The binder covers a helical surface on its target, a type II toxin-antitoxin system RelE/ParE family toxin from an Acidobacteriota bacterium. Here, hydrophobic side chains lie among polar and charged ones.

Target sequence: MARVIKRVAAKRDLTDHFVFLGENASVDVARRFLHACNVSFQALAQMPELGAQRSFRNHRFSSVRAWPVKGFERYLIFYSPLTDGVEILRVIHGARDIERLFHFH

Starting minibinder, 80 residues: MSKLEILKSPSDLDSSDKKFLDKISKEVKKFKKKLKKKGLSEEKIKIKAILKIYALIYLYDFDDDDKADFFRFFAEELLK

Predicted complex (target, then binder):
């Protein structure tokens, strides 16, 4: 079965977004966000090539891909493929700011 | 039937479950202390703490589905 591994930074991102959404939208929106993230993580684990490959100055991140959270497309999932799944690196708000996130190359 | 019997009281928790709850409690205590230093009202601190607890439980990688169901049900009750 395909694995989803979350880095500490990704877990922190998700927790921060949940608190933000719960306070500034509603608990229901925040709950739906976490569910949408989990669904997206599972989809990526099954098909790691779904996300667009991103170029970073640091070649250590050459395998990093990005994919929007379904239903919350302002949030981007940054992940790396694994042999049998994915490793979730970050979940960053700013889907419409993709050019800014990737202008560092 | 058997699902409801599995979802009993916290006294059915093993040592790893209790360590998880202890870790959450410590993280929440530290979080609340930080918010108090910022001068937030007790009401706002309580709301933020509940949201933090929910997220920590929801994102935890439980090693079996019955434990996951139990803790996530508890987290949902906190939000009510």
């Amino acid at each position: 079965m395909a694995r989803v591994i979350k880095r500490v930074a990704a877990k922190r991102d998700l927790t921060d977004h949940f608190v933000f959404l719960g306070e500034n939208a509603s608990v229901d929106v925040a709950r739906r966000f976490l569910h949408a993230c989990n669904v997206s993580f599972q989809a990526l684990a099954q098909m790691p090539e779904l996300g667009a490959q991103r170029s970073f100055r640091n070649h250590r991140f050459s395998s990093v891909r990005a994919w929007p959270v379904k239903g919350f497309e302002r949030y981007l999932i940054f992940y790396s493929p694994l042999t049998d799944g994915v490793e979730i690196l970050r979940v960053i708000h700013g889907a419409r700011d993709i050019e800014r996130l990737f202008h560092f190359h | 039937m058997s699902k409801l019997e599995i979802l009993k009281s916290p006294s059915d928790l093993d040592s790893s479950d209790k360590k998880f709850l202890d870790k959450i409690s410590k993280e929440v205590k530290k979080f609340k202390k930080k918010l108090k230093k910022k001068g937030l009202s007790e009401e706002k601190i309580k709301i933020k703490a509940i949201l933090k607890i929910y997220a920590l439980i929801y994102l935890y990688d439980f090693d079996d589905d019955d434990k996951a169901d139990f803790f996530r049900f508890f987290a949902e009750e906190l939000l009510k």

All structures and binding effects here are computed predictions, with none measured in a laboratory. Each round mutates the incumbent, the best binder so far.

## Round 1: D17N

Binder Asp17, on helix 2, makes no steady contact with the target. Does neutralizing it matter?

Prediction: The modelled interface improves, and D17N is kept. Asn17 makes no steady contact either, so the effect seems indirect. Among other shifts, binder Tyr58 moves from target Leu34 to Phe18 and Arg31.

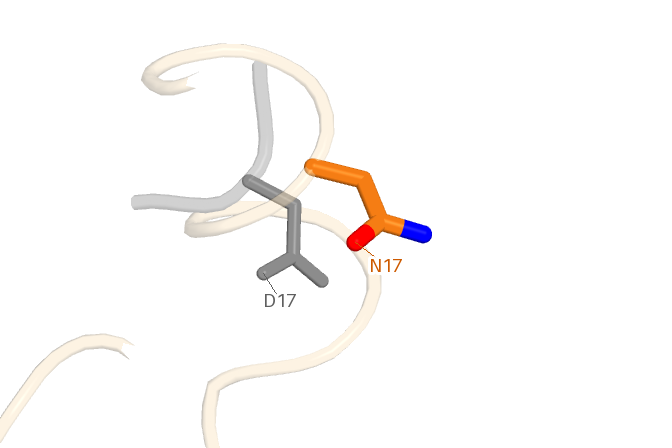
D17N, with the old side chain gray and the new one orange; target residues, blue when shown, are too distant to appear. Each close-up shows one of several predicted models, with close polar atoms joined by dashes; the discussion ignores those that don't recur across predictions.

## Round 2: L4Y

On helix 1, binder Leu4 lies outside the interface. What does an aromatic ring do here?

Prediction: The mutation is predicted to be harmless but brings no gain, so the incumbent stays. Tyr4 does not engage the target.

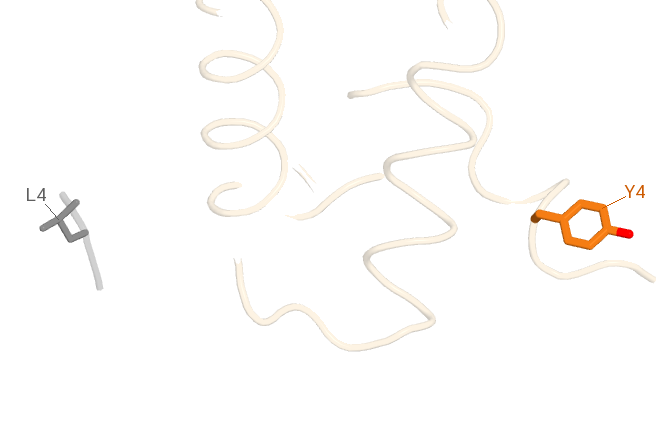
L4Y, with the old binder overlaid on the new pose and no target residue nearby.

## Round 3: L4S

What if that same noncontacting Leu4 becomes a small, polar serine?

Prediction: The variant is about level by the score, and Leu4 stays. Ser4 also lacks steady contacts, which probably explains why such different side chains are tolerated.

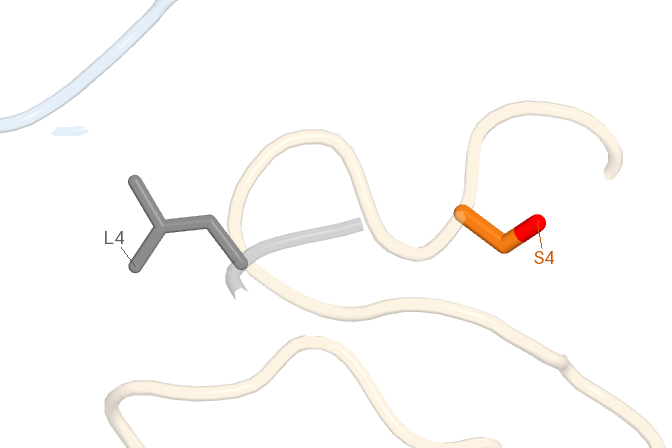
L4S, with the old binder overlaid on the new pose and the target out of range.

## Round 4: K48S/A55L/Y58R

On binder helix 3, Lys48 forms a salt bridge with target Glu23, Ala55 rests on target Thr15 and Phe18, and Tyr58 meets target Phe18 and Arg31. What follows from changing all three?

Prediction: The modelled interface deteriorates sharply, leaving no reliable pose. Leucine may crowd position 55, or the new arginine may repel target Arg31.

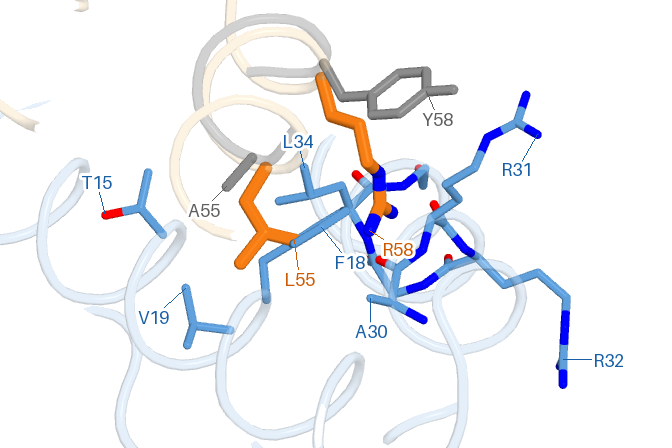
Y58R and A55L, overlaid on the earlier pose near target Thr15, Phe18, Arg31 and Leu34.

## Round 5: L51I/A55I/Y60F

Binder Leu51 covers target Val19, Gly22 and Glu23, while Ala55 faces target Thr15 and Phe18, and the binder's loop residue Tyr60 touches target Lys11. How do hydrophobic replacements fare?

Prediction: They are expected to hurt badly. No dependable pose emerges, perhaps because isoleucine, which branches close to the backbone, fits poorly where the helices meet.

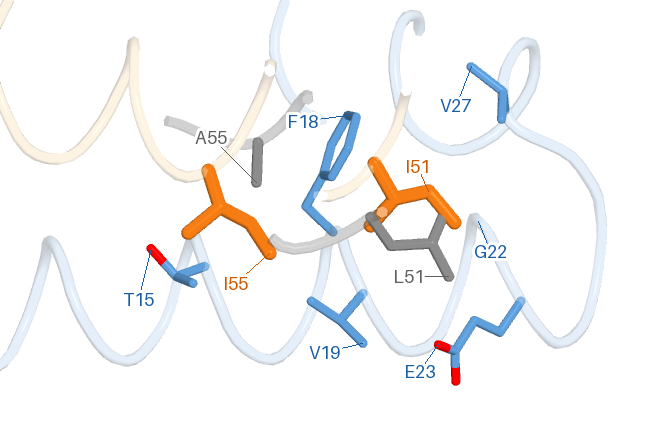
L51I and A55I with target Thr15, Phe18, Val19, Gly22 and Glu23.

## Round 6: K48N/A55I/Y60Q

Binder Lys48 pairs with target Glu23, and binder Tyr60 leans on target Lys11. What if both become amides while Ala55, against target Thr15 and Phe18, becomes isoleucine?

Prediction: The variant is far inferior by the score and cannot be placed reliably. Crowding at position 55 is again plausible, though the amides could contribute.

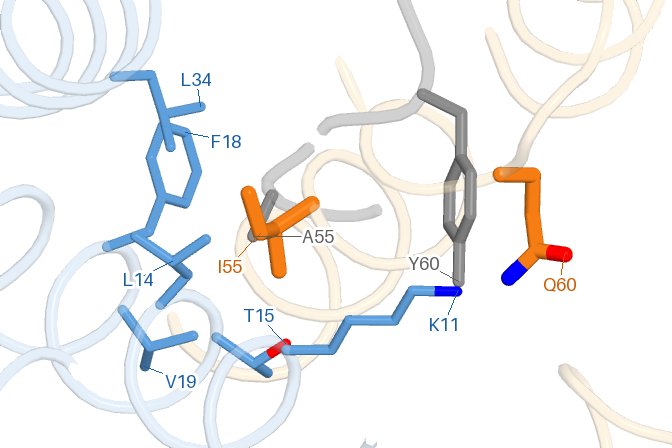
A55I and Y60Q with target Lys11, Leu14, Thr15 and Phe18.

## Round 7: K52N/A55W

Binder Lys52, on helix 3, touches target Val19 and hydrogen-bonds to Thr15, while binder Ala55 meets target Thr15 and Phe18. How do asparagine and tryptophan compare?

Prediction: The pair is predicted to impair binding severely. The pose is uncertain, but tryptophan probably needs far more room than alanine leaves.

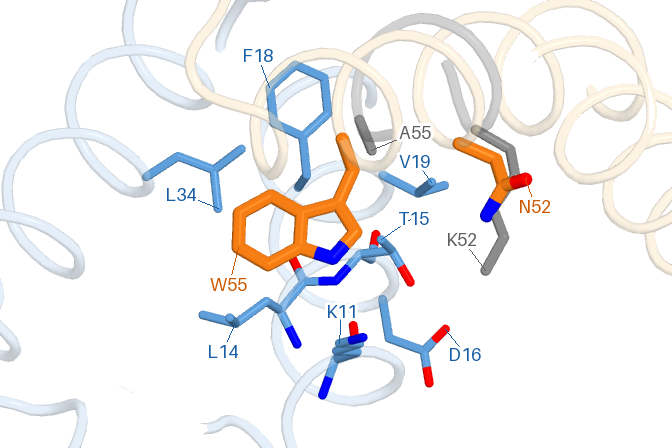
A55W and K52N, overlaid on the earlier pose near target Thr15, Phe18 and Val19.

## Round 8: L51F/L56M

Binder Leu51 sits over target Val19, Gly22 and Glu23, and its helix 3 neighbor Leu56 touches target Thr15. What happens with phenylalanine and methionine?

Prediction: The combination is predicted to be very harmful, and no trustworthy pose results. The ring may be too bulky at position 51, although this round cannot separate the mutations.

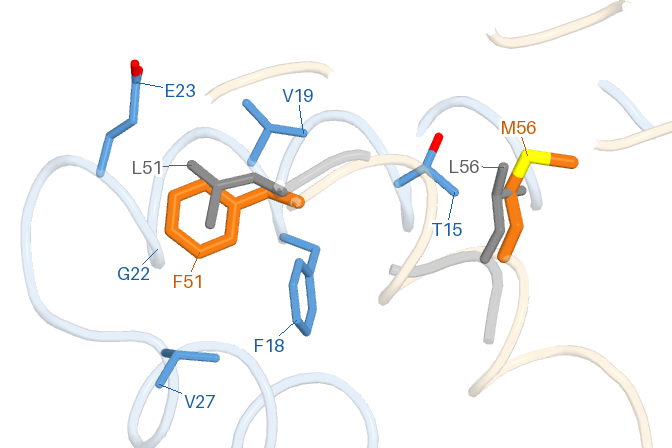
L51F and L56M with target Thr15, Val19, Gly22 and Glu23.

## Round 9: E5M/L51I/Y58K

Binder Glu5, on helix 1, has no steady partner. Leu51 contacts target Val19, Gly22 and Glu23, and binder Tyr58 contacts target Phe18 and Arg31. Where does replacing them lead?

Prediction: The modelled interface deteriorates greatly, with no convincing pose. Reshaping position 51 or putting a positive charge near target Arg31 could be responsible.

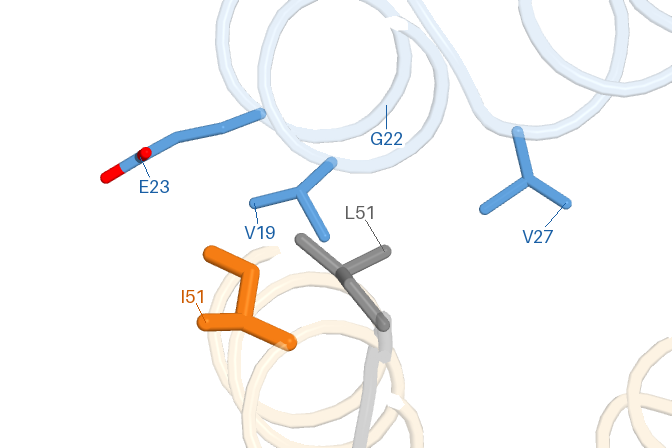
L51I with target Val19, Gly22, Glu23 and Val27.

## Round 10: P10V/I47R/K48L

Binder Pro10 (helix 1) and Ile47 (helix 3) lack steady contacts, while Lys48 touches target Val19 and pairs with Glu23. What if Pro10 becomes valine and the positive charge moves to 47, leaving leucine at 48?

Prediction: The set is predicted to improve binding and joins the incumbent. Binder Arg47 and Lys44 form salt bridges with target Glu23, while binder Leu48 retains the packing on target Val19 and Glu23. Dividing charge pairing and packing among neighbors may suit this patch. Binder Val10 stays uninvolved.

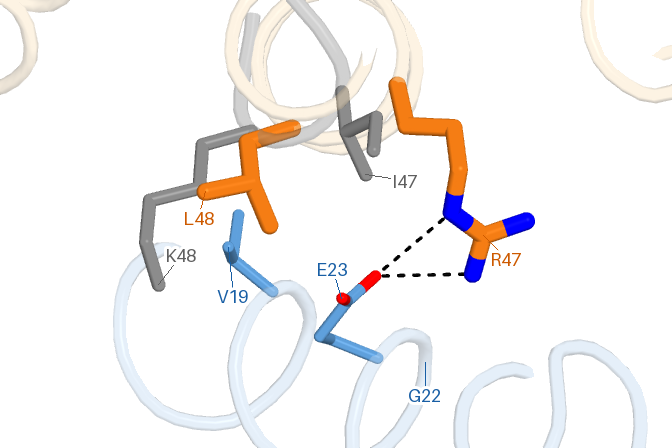
K48L and I47R with target Val19, Gly22 and Glu23.

## Round 11: D61R/E76F

The binder's loop residue Asp61 pairs with target Lys11, and its helix 4 residue Glu76 with target Arg31. What comes of replacing both acids?

Prediction: This is expected to hurt. Neither replacement holds a steady contact, so the lost salt bridges are a likely cause.

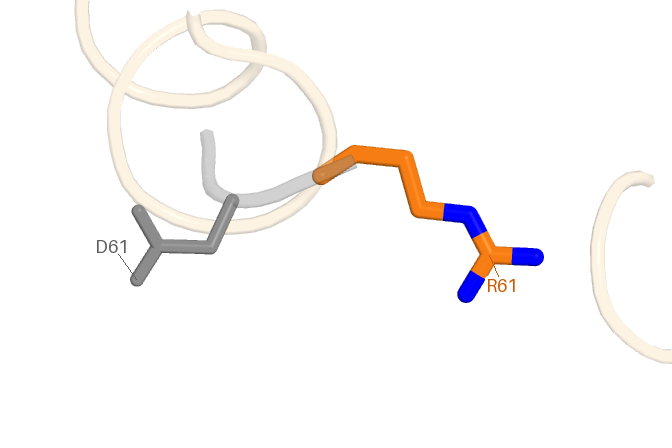
D61R, with the old binder overlaid on the new pose and no target residue close enough to draw.

## Round 12: L51D/K52H/E76S

Binder Leu51 now spans target Phe18, Val19, Gly22 and Glu23. Binder Lys52 touches target Thr15, and Glu76 pairs with target Arg31. How do these polar replacements behave?

Prediction: The variant is far inferior by the score. It adopts a different pose, with binder Asp51 on target Trp67 and Pro68, near the like-charged Glu73, and binder His52 against target Leu50 and Ala52. The original hydrophobic patch probably disfavors a buried charge.

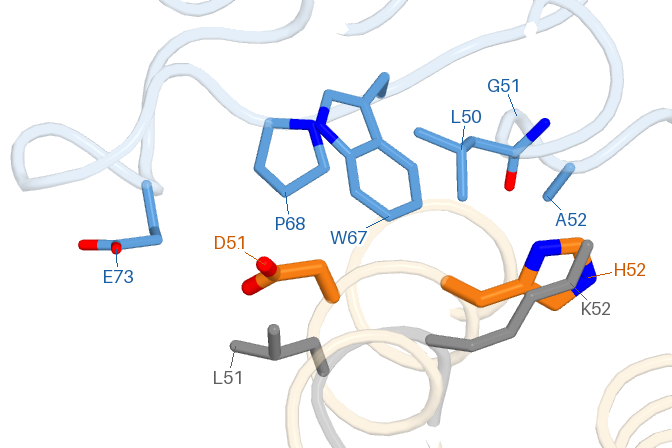
L51D and K52H near target Leu50, Ala52, Trp67, Pro68 and Glu73, with the old binder overlaid on the new pose.

## Round 13: F31W/K44H/L79I

Binder Phe31 (helix 2) grazes target Val19, Lys44 (helix 3) pairs with target Glu23, and Leu79 (helix 4) rests on target Val27. Do related side chains make a difference?

Prediction: The modelled interface deteriorates. Binder Trp31 packs against target Val19 and His44 hydrogen-bonds to target Glu23, but binder Ile79 loses its contact. Salt bridges from binder positions 44, 47 and 61 also disappear, probably outweighing the gains.

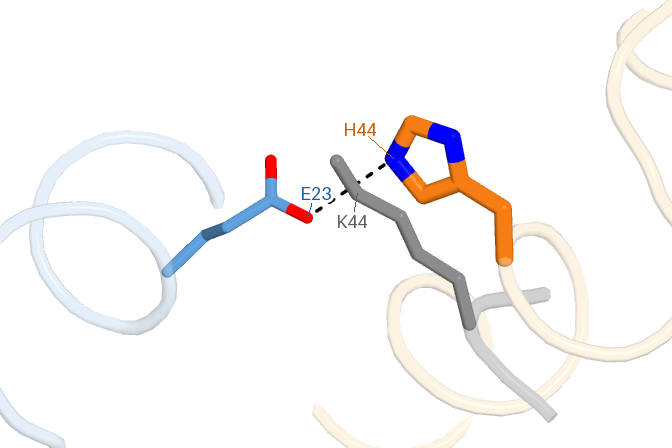
K44H with target Glu23.

## Round 14: K52E/Y58F/E77R

Binder Lys52 touches target Thr15, Tyr58 now lies on target Leu34, and binder Glu77 on helix 4 has no steady partner. What do two charge reversals and a removed hydroxyl do?

Prediction: Together they are predicted to be harmful. Binder Glu52 only brushes target Thr15 and Val19, Phe58 shifts to target Phe18 and Arg31, and binder Arg77 stays free. Losing the salt bridge from binder Asp61 may contribute.

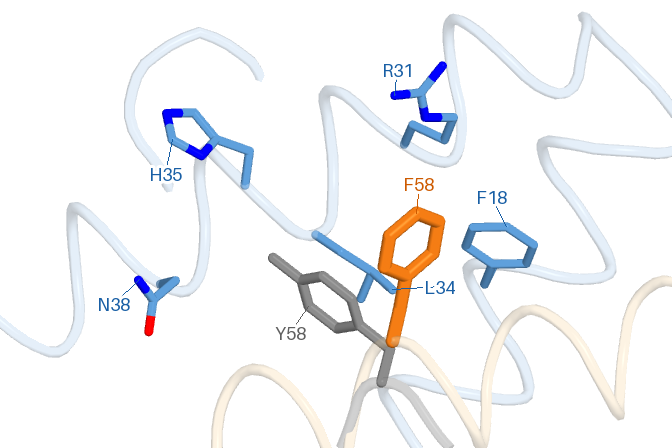
Y58F with target Phe18, Arg31 and Leu34.

## Round 15: Y54K

Binder Tyr54, on helix 3, lies against target Phe18. How does lysine compare with the ring?

Prediction: The swap is expected to be neutral, so Tyr54 stays. Lys54 also contacts target Phe18, suggesting that its hydrocarbon stem can stand in for the ring.

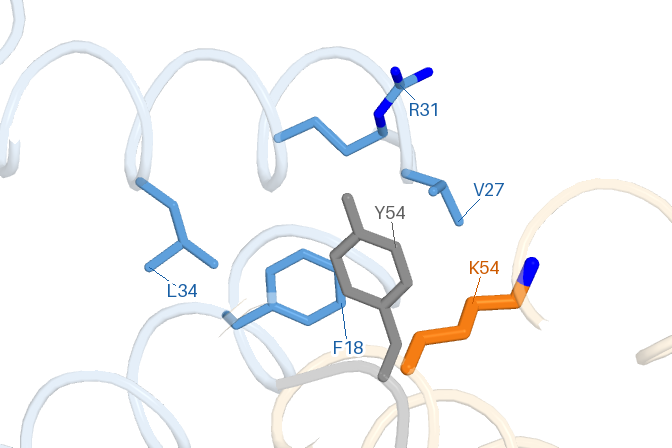
Y54K with target Phe18, Val27, Arg31 and Leu34.

## Round 16: L56I

Binder Leu56 now only skims target Thr15. Does moving its branch point matter?

Prediction: The mutation is predicted to impair binding. Ile56 makes the same faint contact, which leaves the result unexplained locally. The cause may be indirect: binder Leu51, Asp61 and Leu79 lose contacts, though others gain some.

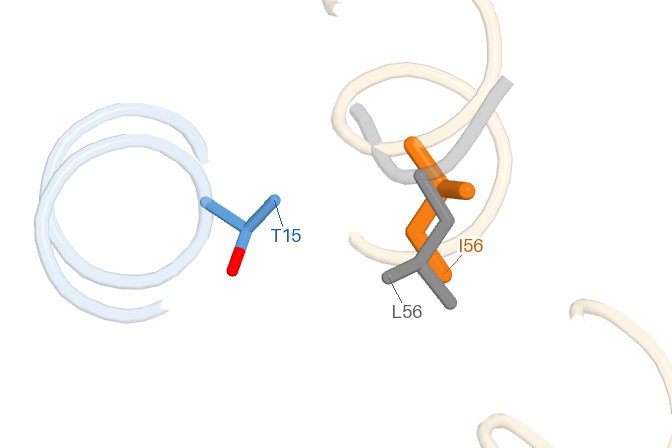
L56I with target Thr15.

## Round 17: F31Y/L56M

Binder Phe31 and Leu56 lightly touch target Val19 and Thr15, respectively. What do tyrosine and methionine bring?

Prediction: The pair is superior by the score and is kept. Binder Tyr31 still grazes target Val19, and Met56 has no steady contact. Binder Leu59 gains target Lys11 while binder Lys52 loses target Thr15, an exchange that does not clearly explain the gain.

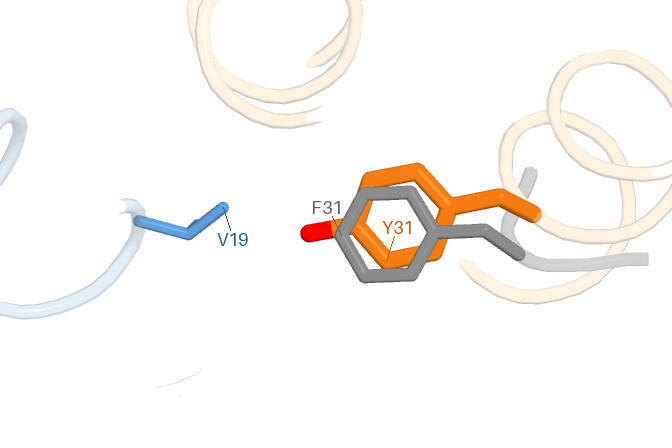
F31Y with target Val19.

## What the target wants

The best design overall carries P10V/D17N/F31Y/I47R/K48L/L56M. It is far superior to the start by the score, and its interface is predicted with confidence.

Final sequence: MSKLEILKSVSDLDSSNKKFLDKISKEVKKYKKKLKKKGLSEEKIKRLAILKIYAMIYLYDFDDDDKADFFRFFAEELLK

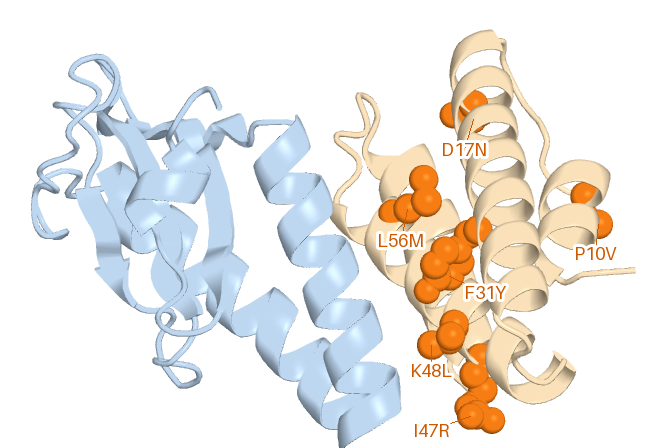
The final complex, with the target pale blue, the binder pale orange and the mutated side chains as orange spheres.

The predictions favor a binder whose helix 3 carries a closely fitted hydrophobic stripe. Leu51 covers target Phe18, Val19, Gly22 and Glu23, and the binder's small Ala55 fits against target Thr15 and Phe18. Binder Tyr58 and Leu59 extend the stripe to target Leu34, Leu14 and Lys11. Position 54 accepts tyrosine or lysine against target Phe18.

Around that stripe, the models favor complementary charges: binder Arg47 for target Glu23, with binder Lys44 and Leu48 packing alongside, binder Asp61 for target Lys11, and binder Glu76 for target Arg31. Binder Leu79 adds a hydrophobic contact with target Val27.

The predictions argue against enlarging binder Ala55, replacing Leu51, making position 58 positive or removing the paired acids, although each was tried only alongside other mutations. Isoleucine at binder position 56 is predicted to be harmful on its own.